Fitting a Nanobody to a Polynucleotide Kinase

A site that mixes greasy side chains with charged and polar groups poses a chemical problem: a binder must cover the former without stranding the latter away from water. Here that site comprised a helix and a neighbouring loop of polynucleotide kinase from Phyllobacteriaceae.

Target sequence, possibly a single domain: MSGWIGVDFDRTLAVYNGWKGYNHLGEPIMPMVDRIKRWLANGVEVRIFTARWCDVENRQTLQTLMHAWLAKLDIPPLKITNEKDFDTIEIWDDIAVGVEPNTGQCRMGPTGRPLW

Starting nanobody (VHH): EVQLVESGGGLVQPGGSLRLSCAASGVDIEVLVMGWFRQAPGKGREFVATHFRVGGEGRTNYADSVKGRFTISRDNAGNSVYLQMNSLRAEDTAVYYCLFIIEGEPKKEDFDVYWGQGTQVTVSS

Co-folded model of the target and the binder:
């Protein structure tokens, strides 16, 4: 598989109970951790796809903290981004709504808001 | 009170080498991450290299701009980190800062981040 899979951090990869500062990264969500490890073992590129990357002034510190968090789980340093590109193949995100291609139909339910 | 002191900076010609050192004092637990960042005049602080000591044998990570030229290492017995810089270029001119990350209190899921004062590296003919 060529290209990369984006995985959101808060509430997708790590437990999140509200903002507690940029030095605070929640406990790992092990089913998602295990999924990432399987992808990496199969040569799939994975990137952290996170809103935390919007803080441009603190990006380098955030990257180091997230790489430390990943290293504690025996995961190599992954690229971090908040942008798609032409090589993006999937996004895993708790707030995303899946759409059936070319139909405008939800493939997965919305985040609790009316569909209309 | 953790304090970090960098040394080893200076003036060097293009193609030359320097070895930076950073020593920590006041650390009484194992340091999770040791690393180097740099800041050129008028620019933001840029990642250079990190060494992670987790799960046995550590891991290293490098910025693409320095791969193959710079090598990070650490003293296994002490709290010192080094950056061997080879094949230096004018664009490597910057103040270099060391970084230590220590995992905070176990139940808080926090990291304590410490920076050194910086050491100047100037690459000029």
């Amino acid at each position: 598989m060529s290209g990369w899979i984006g995985v959101d951090f808060d509430r997708t990869l790590a437990v999140y109970n509200g903002w507690k500062g940029y030095n605070h990264l929640g406990e790992p969500i092990m089913p998602m951790v295990d999924r990432i490890k399987r992808w990496l073992a199969n040569g799939v590129e994975v990137r952290i796809f996170t809103a935390r990357w919007c803080d441009v002034e603190n990006r380098q510190t955030l990257q180091t903290l997230m790489h430390a968090w990943l290293a504690k789980l025996d995961i190599p340093p992954l690229k971090i981004t908040n942008e798609k590109d032409f090589d993006t193949i999937e996004i895993w995100d708790d707030i995303a709504v899946g759409v059936e291609p070319n139909t405008g139909q939800c493939r997965m339910g919305p985040t609790g808001r009316p569909l209309w | 009170e953790v304090q970090l002191v960098e040394s080893g900076g200076g003036l060097v010609q293009p193609g030359g080498s320097l070895r930076l050192s950073c020593a920590a004092s006041g650390v009484d637990i194992e340091v999770l991450v040791m690393g180097w960042f740099r800041q050129a005049p008028g620019k933001g602080r840029e990642f250079v290299a990190t060494h992670f000591r987790v799960g046995g044998e550590g891991r290293t990570n490098y910025a693409d701009s320095v791969k193959g030229r710079f090598t990070i290492s650490r003293d296994n017995a002490g709290n010192s980190v080094y950056l061997q810089m080879n094949s230096l270029r004018a664009e490597d001119t910057a103040v270099y800062y060391c970084l230590f990350i220590i995992e905070g209190e176990p139940k808080k899921e926090d990291f304590d981040v410490y920076w050194g004062q910086g050491t100047q590296v100037t690459v000029s003919s």

All structures and effects on binding were computed predictions, not measurements. Numbering runs sequentially along each chain and follows no antibody scheme.

Initially, the binder's CDR2 lay against the target helix around Ala68 and Ala71, while CDR3 spanned helix residues Leu65, Trp69 and Lys72 and the loop from Asn23 to Glu27. Each variant was built from and compared with the best design so far, called the working design.

1. The predicted annotation for Gly55Asn, Glu109Trp and Asp110Ser was affinity-enhancing. Binder Glu109 had sat near the like charge of target Glu27; tryptophan removed that pairing and reached target Pro28, Trp69, Lys72 and Leu73. Ser110 gave up a hydrogen bond to target His24, and Asn55 only grazed target Asp74. The indole's broad packing was a plausible cause, although no mutation was isolated. All three were carried forward.

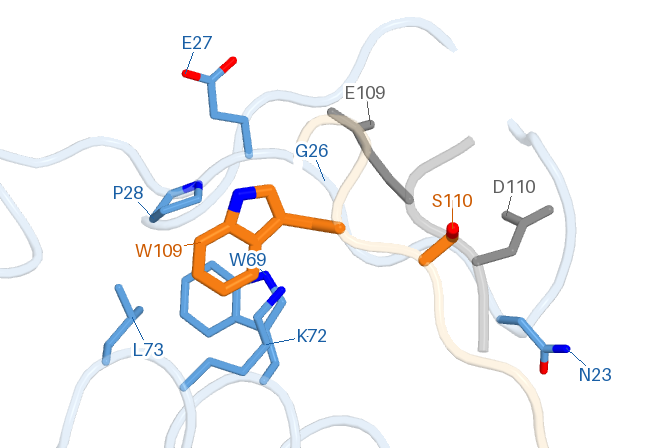
Glu109Trp and Asp110Ser, with old side chains gray, new ones orange, and target residues including Glu27, Pro28, Trp69 and Lys72 blue. Throughout, dashed lines are the polar contacts of just the one model drawn; the text goes by what most predictions agree on, which may be fewer bonds.

2. The Phe111Asn variant was predicted to bind the target far worse. Phenylalanine had nestled among target Leu25, Leu65, Trp69 and Lys72, its backbone hydrogen-bonded to Asn23. With asparagine, the binder could not be placed reliably, suggesting that a small polar amide could not replace the ring in this hydrophobic pocket. Phe111 stayed.

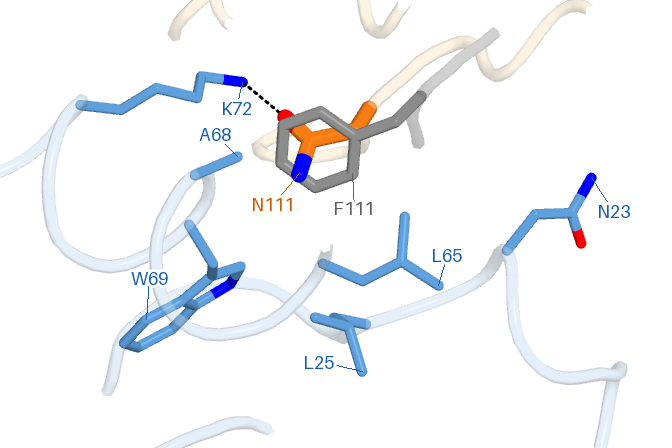
Phe111Asn beside target Asn23, Leu25, Leu65 and Trp69.

3. With Val33Thr, Val54Phe and Phe111Ser, the binder was expected to bind far less avidly. Val33 and Val54 had rested on target Ala68 and Ala71, respectively, but the variant had no dependable binding geometry. Losing the Phe111 ring may have sufficed, though the other mutations could have contributed. None was kept.

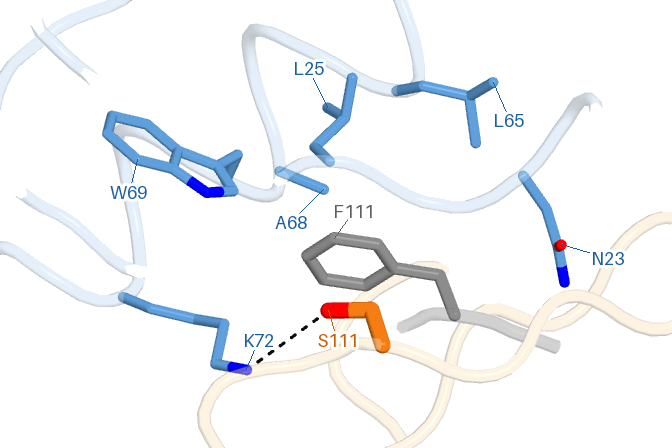
Phe111Ser beside target Leu25, Leu65, Trp69 and Lys72.

4. Lys107Asn with Lys108Pro was computed to be affinity-enhancing. Lys108 had only skimmed the target loop, whereas the Pro108 backbone accepted a hydrogen bond from target Lys72. Asn107 made light new contact with the loop, while binder Leu99 and Ile101 left target Thr64. Proline may have stiffened CDR3 in a useful shape, but the two effects were not separated. Both mutations entered the working design.

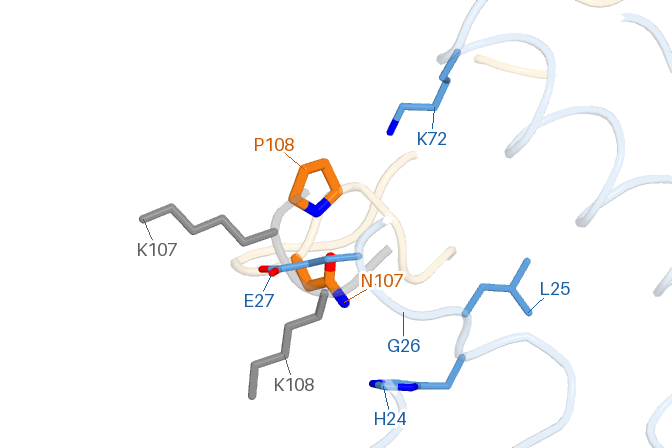
Lys107Asn and Lys108Pro near target His24, Glu27 and Lys72, with the old binder laid onto the new pose.

5. The Leu32Gly, Trp109Arg and Phe111Ser variant was modelled as binding far worse. Leu32 had leaned on target Lys72, and both aromatic residues had bridged the target's loop and helix. No trustworthy pose remained, probably because so much nonpolar surface vanished at once. The variant was discarded.

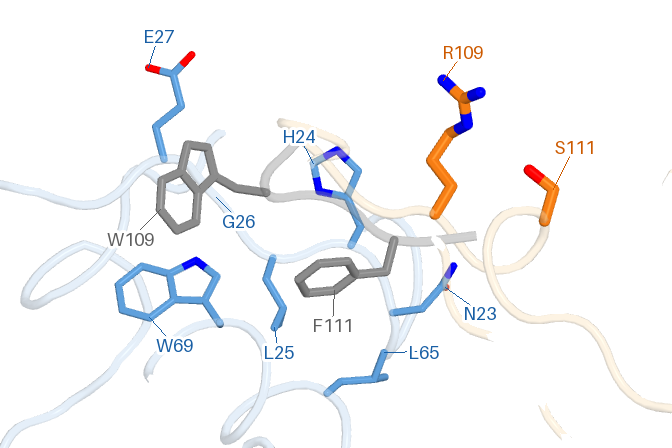
Trp109Arg and Phe111Ser, laid onto the earlier design's pose, near target Leu25, Glu27, Leu65 and Trp69.

6. With Phe52Leu, the binder was predicted to bind more avidly. Leucine kept the contact with target Ala68 and released His67, while binder Val113 gained packing against target Asn23. The smaller hydrophobic side chain may have let the binder settle more comfortably against the site. Leu52 was adopted.

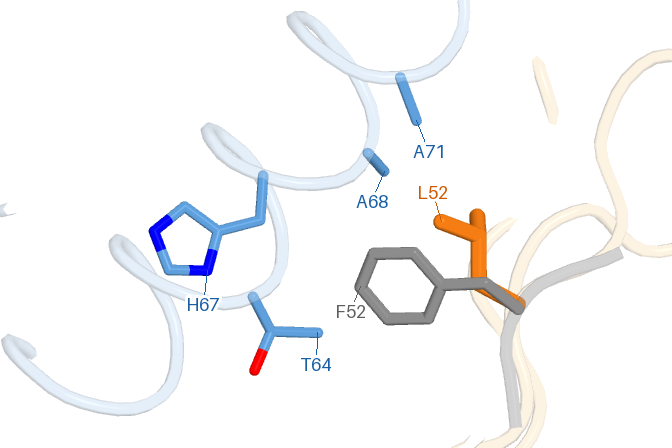
Phe52Leu beside target Thr64, His67, Ala68 and Ala71.

7. The computed annotation for Glu103Asp was affinity-neutral. Both acids formed a salt bridge with target Lys72, whose flexible side chain presumably accommodated the shorter partner. Elsewhere, Trp109 gained a backbone hydrogen bond with target Leu25, and Val113 lost contact with target Leu65. Glu103 was retained.

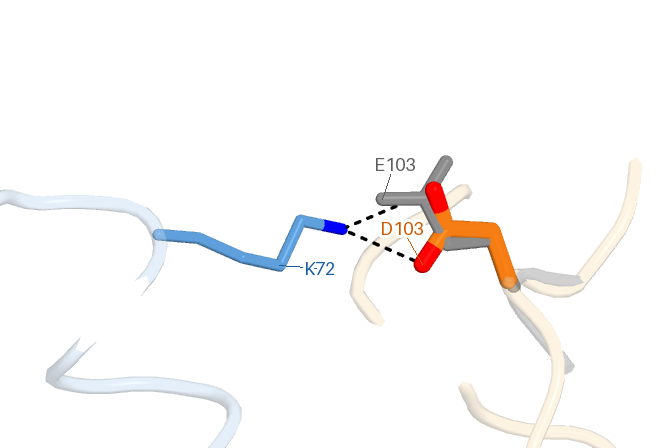
Glu103Asp opposite target Lys72.

8. The Glu57Ile, Ile101Val and Glu103Asp variant was expected to bind about as well. Position 57 made no lasting target contact in either form, Val101 still met target Leu65, and Asp103 still paired with target Lys72. The two conservative replacements apparently preserved what mattered. The working design was unchanged.

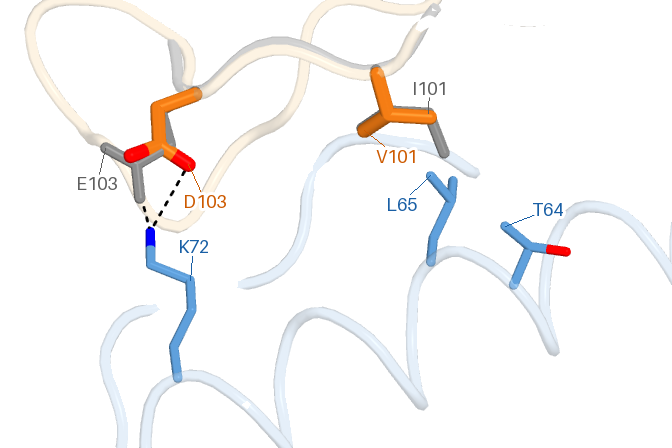
Ile101Val and Glu103Asp near target Thr64, Leu65 and Lys72.

9. With Ile101Tyr, Asn107Val and Val113Thr, predicted binding was far weaker. Tyr101 reached beyond target Leu65 to Asn23 and Thr61, Thr113 lost target Leu65, and Val107 left the loop. Framework contacts also shifted, with binder Phe37 leaving target Gln60 and Thr61. The bulky tyrosine may have displaced the binder, or polar threonine may have suited its surroundings poorly. All three were dropped.

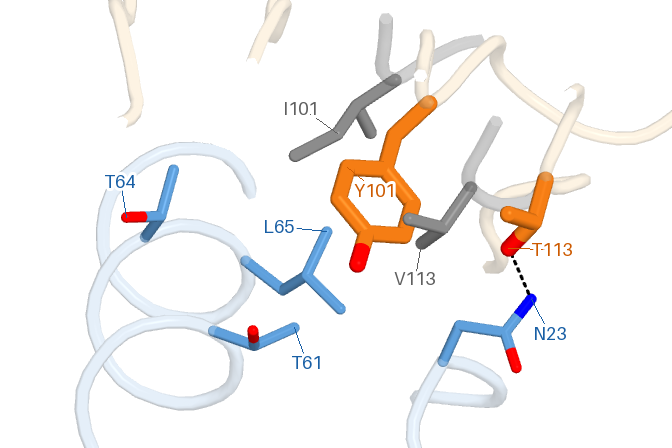
Ile101Tyr and Val113Thr near target Asn23, Thr61, Thr64 and Leu65.

10. Phe111Trp was predicted to be strongly affinity-reducing. Tryptophan kept target Trp69 and Lys72 and added Ala68, but lost Leu25, Leu65 and the hydrogen bonds to Asn23. Neighbouring Ser110 also lost its backbone bond with target Leu25. Aromatic character alone seemed insufficient, as the larger ring probably pried CDR3 off the loop. Phenylalanine was kept.

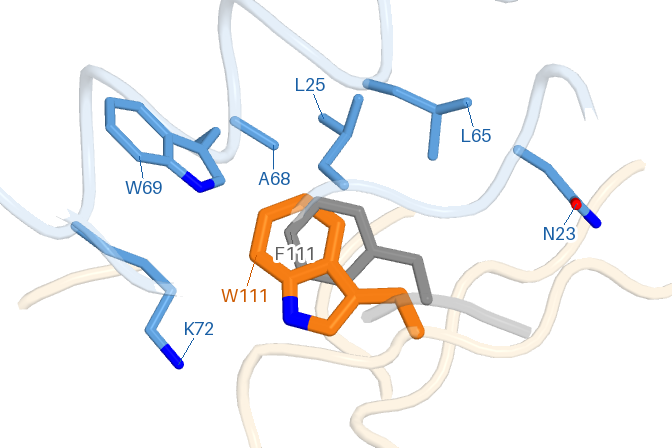
Phe111Trp among target Asn23, Leu25, Leu65, Ala68 and Trp69.

11. The Asp28Thr and Ile101Val variant was computed to bind about as well. Neither residue at binder position 28 engaged the target, and valine again preserved the contact with target Leu65, so isoleucine's extra carbon appeared dispensable. Neither mutation was adopted.

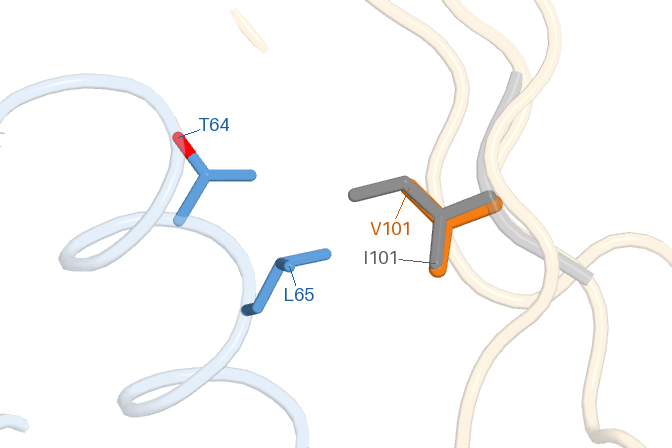
Ile101Val beside target Thr64 and Leu65.

12. With Glu57Ile and Val113Leu, the binder was expected to bind much as before. Leucine, like valine, lay against target Asn23 and Leu65, suggesting room for a slightly larger aliphatic group. Position 57 stayed out of contact, and binder Val33 picked up target Thr64. The working design stood.

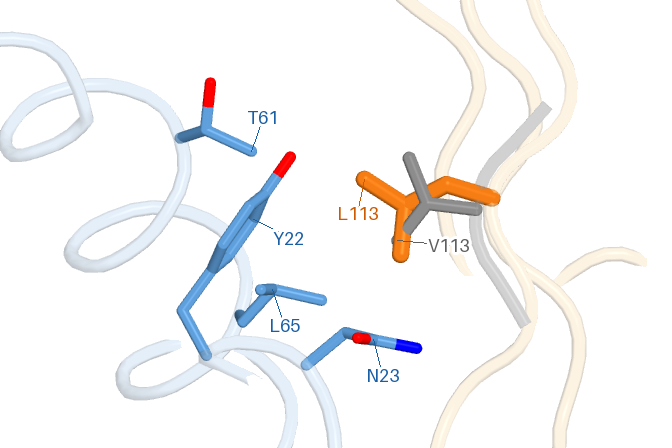
Val113Leu near target Tyr22, Asn23, Thr61 and Leu65.

13. The predicted annotation for Val113Asn was affinity-reducing. Asparagine held on to target Asn23 but lost Leu65. Since leucine had been tolerated and threonine had lost the same contact, this position seemed to need a nonpolar group facing that target leucine. Val113 remained.

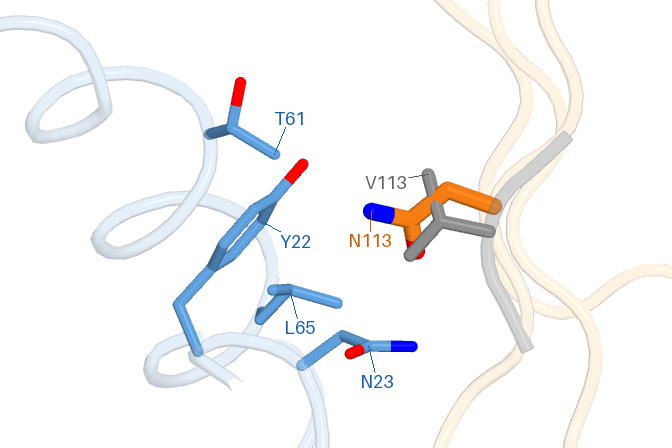
Val113Asn near target Asn23 and Leu65.

14. The Leu32Pro, Leu52Pro and Asp112Glu variant was modelled as binding worse. Both leucines had covered target Ala68, but neither proline maintained any contact, and binder Val54 came away from target Ala71 and Lys72. Position 112 still only brushed target Asn23. The prolines may have distorted CDR1 and CDR2. The variant was set aside.

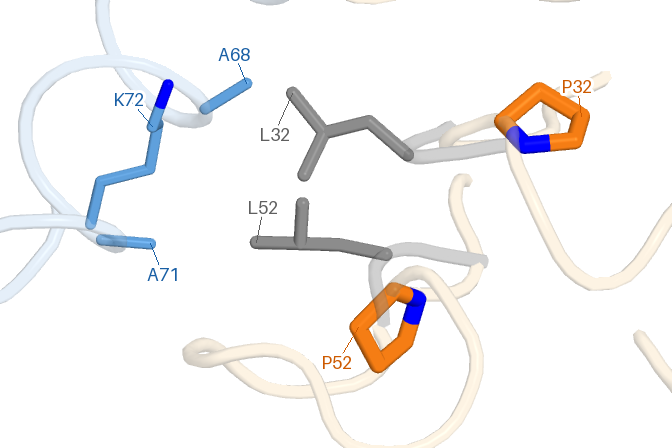
Leu32Pro and Leu52Pro near target Ala68, Ala71 and Lys72.

15. With Glu103Asp and Val113Leu, predicted binding was essentially unchanged. The salt bridge to target Lys72 persisted, as did packing against target Asn23 and Leu65, consistent with each position keeping its chemical character. Neither mutation was carried forward.

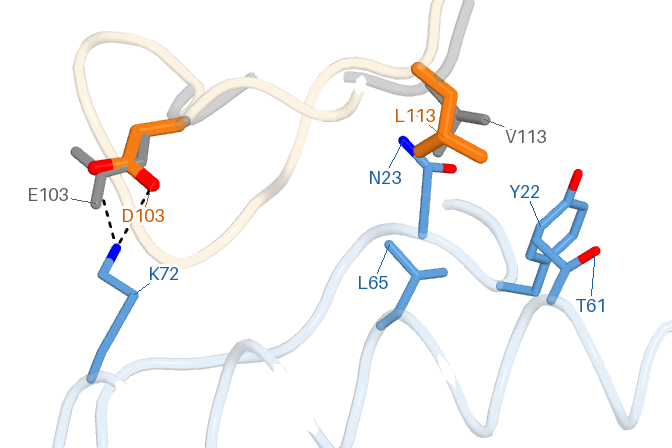
Glu103Asp and Val113Leu with target Asn23, Leu65 and Lys72.

16. Val54Gly, Ile101Pro and Asn107Asp together were computed to be strongly affinity-reducing. Glycine surrendered valine's contacts with target Ala71 and Lys72, and Asp107 only grazed target His24. Pro101 still met target Leu65, but Ser110 lost its backbone bond with target Leu25. Lost packing and a strained CDR3 were both possible causes. None was retained.

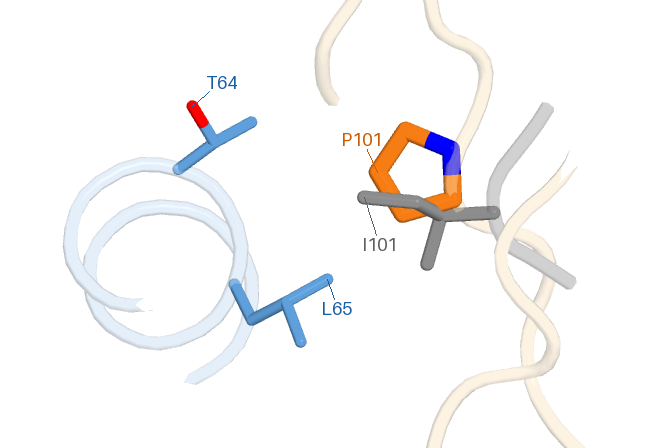
Ile101Pro beside target Thr64 and Leu65.

17. The Glu57Ile and Gly104Ser variant was predicted to bind about as well. Neither position contacted the target consistently, before or after. Shifts elsewhere, including Leu52 gaining target Ala71 and Phe111 losing target Lys72, apparently had little net effect. The working design was kept.

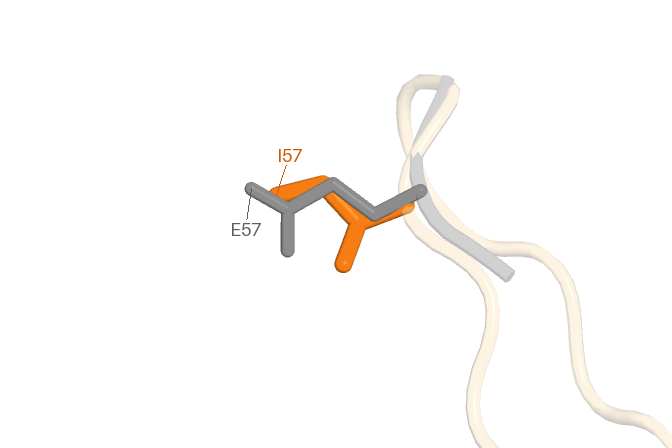
Glu57Ile, with no target residue near enough to draw.

18. With Arg53Trp, the binder was expected to bind much as before. Although flanked by interface residues, position 53 made no sustained target contact with either side chain, which probably explained its indifference. Arg53 stayed.

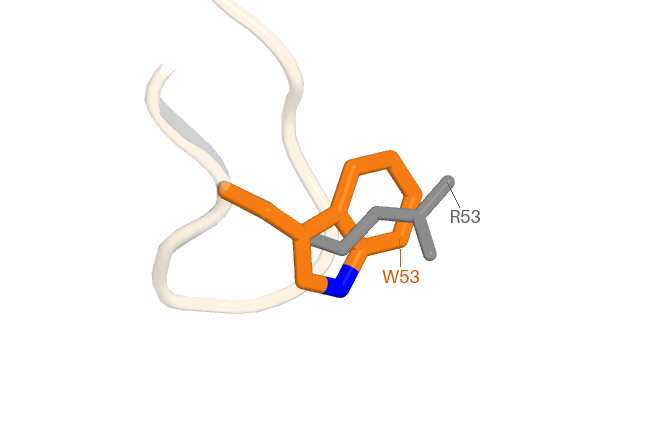
Arg53Trp, with no target residue near enough to draw.

The best design overall was variant 6, carrying Phe52Leu, Gly55Asn, Lys107Asn, Lys108Pro, Glu109Trp and Asp110Ser. It was predicted to bind far better than the start, with a confidently modelled interface.

Final sequence: EVQLVESGGGLVQPGGSLRLSCAASGVDIEVLVMGWFRQAPGKGREFVATHLRVNGEGRTNYADSVKGRFTISRDNAGNSVYLQMNSLRAEDTAVYYCLFIIEGEPNPWSFDVYWGQGTQVTVSS

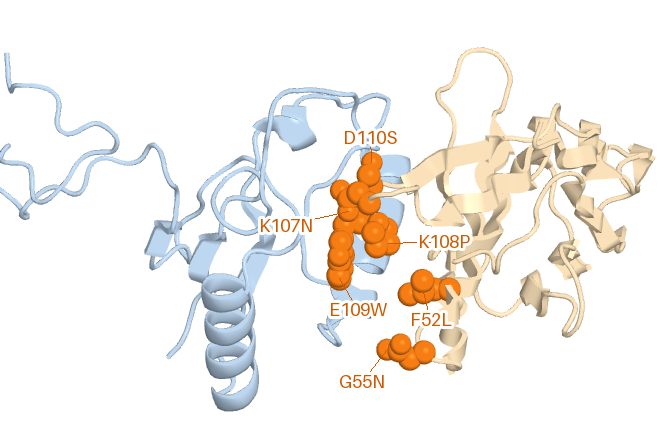
The final complex, with the target pale blue, the binder pale orange, and side chains that differ from the start as orange spheres.

The predictions favored a binder whose CDR3 bridged the target's loop and helix with two aromatic residues. Phe111 fitted among target Leu25, Leu65 and Trp69, while Trp109, introduced alongside other mutations, covered target Pro28, Trp69, Lys72 and Leu73. Backbone hydrogen bonds tied binder Pro108, Ser110 and Phe111 to target Lys72, Leu25 and Asn23, respectively.

Around this core, the models favored modest aliphatic side chains: isoleucine or valine at 101 and valine or leucine at 113 against target Leu65, with Leu32, Leu52 and Val54 along the helix. Either acid served at 103, opposite target Lys72, and binder positions 28, 53, 57 and 104 tolerated the changes tried. The clearest things to avoid were a small polar or oversized residue at 111 and a polar one at 113. Proline or glycine at the helix-facing positions, tyrosine at 101 and arginine at 109 also accompanied weaker predicted binding, although each was tested only in combination.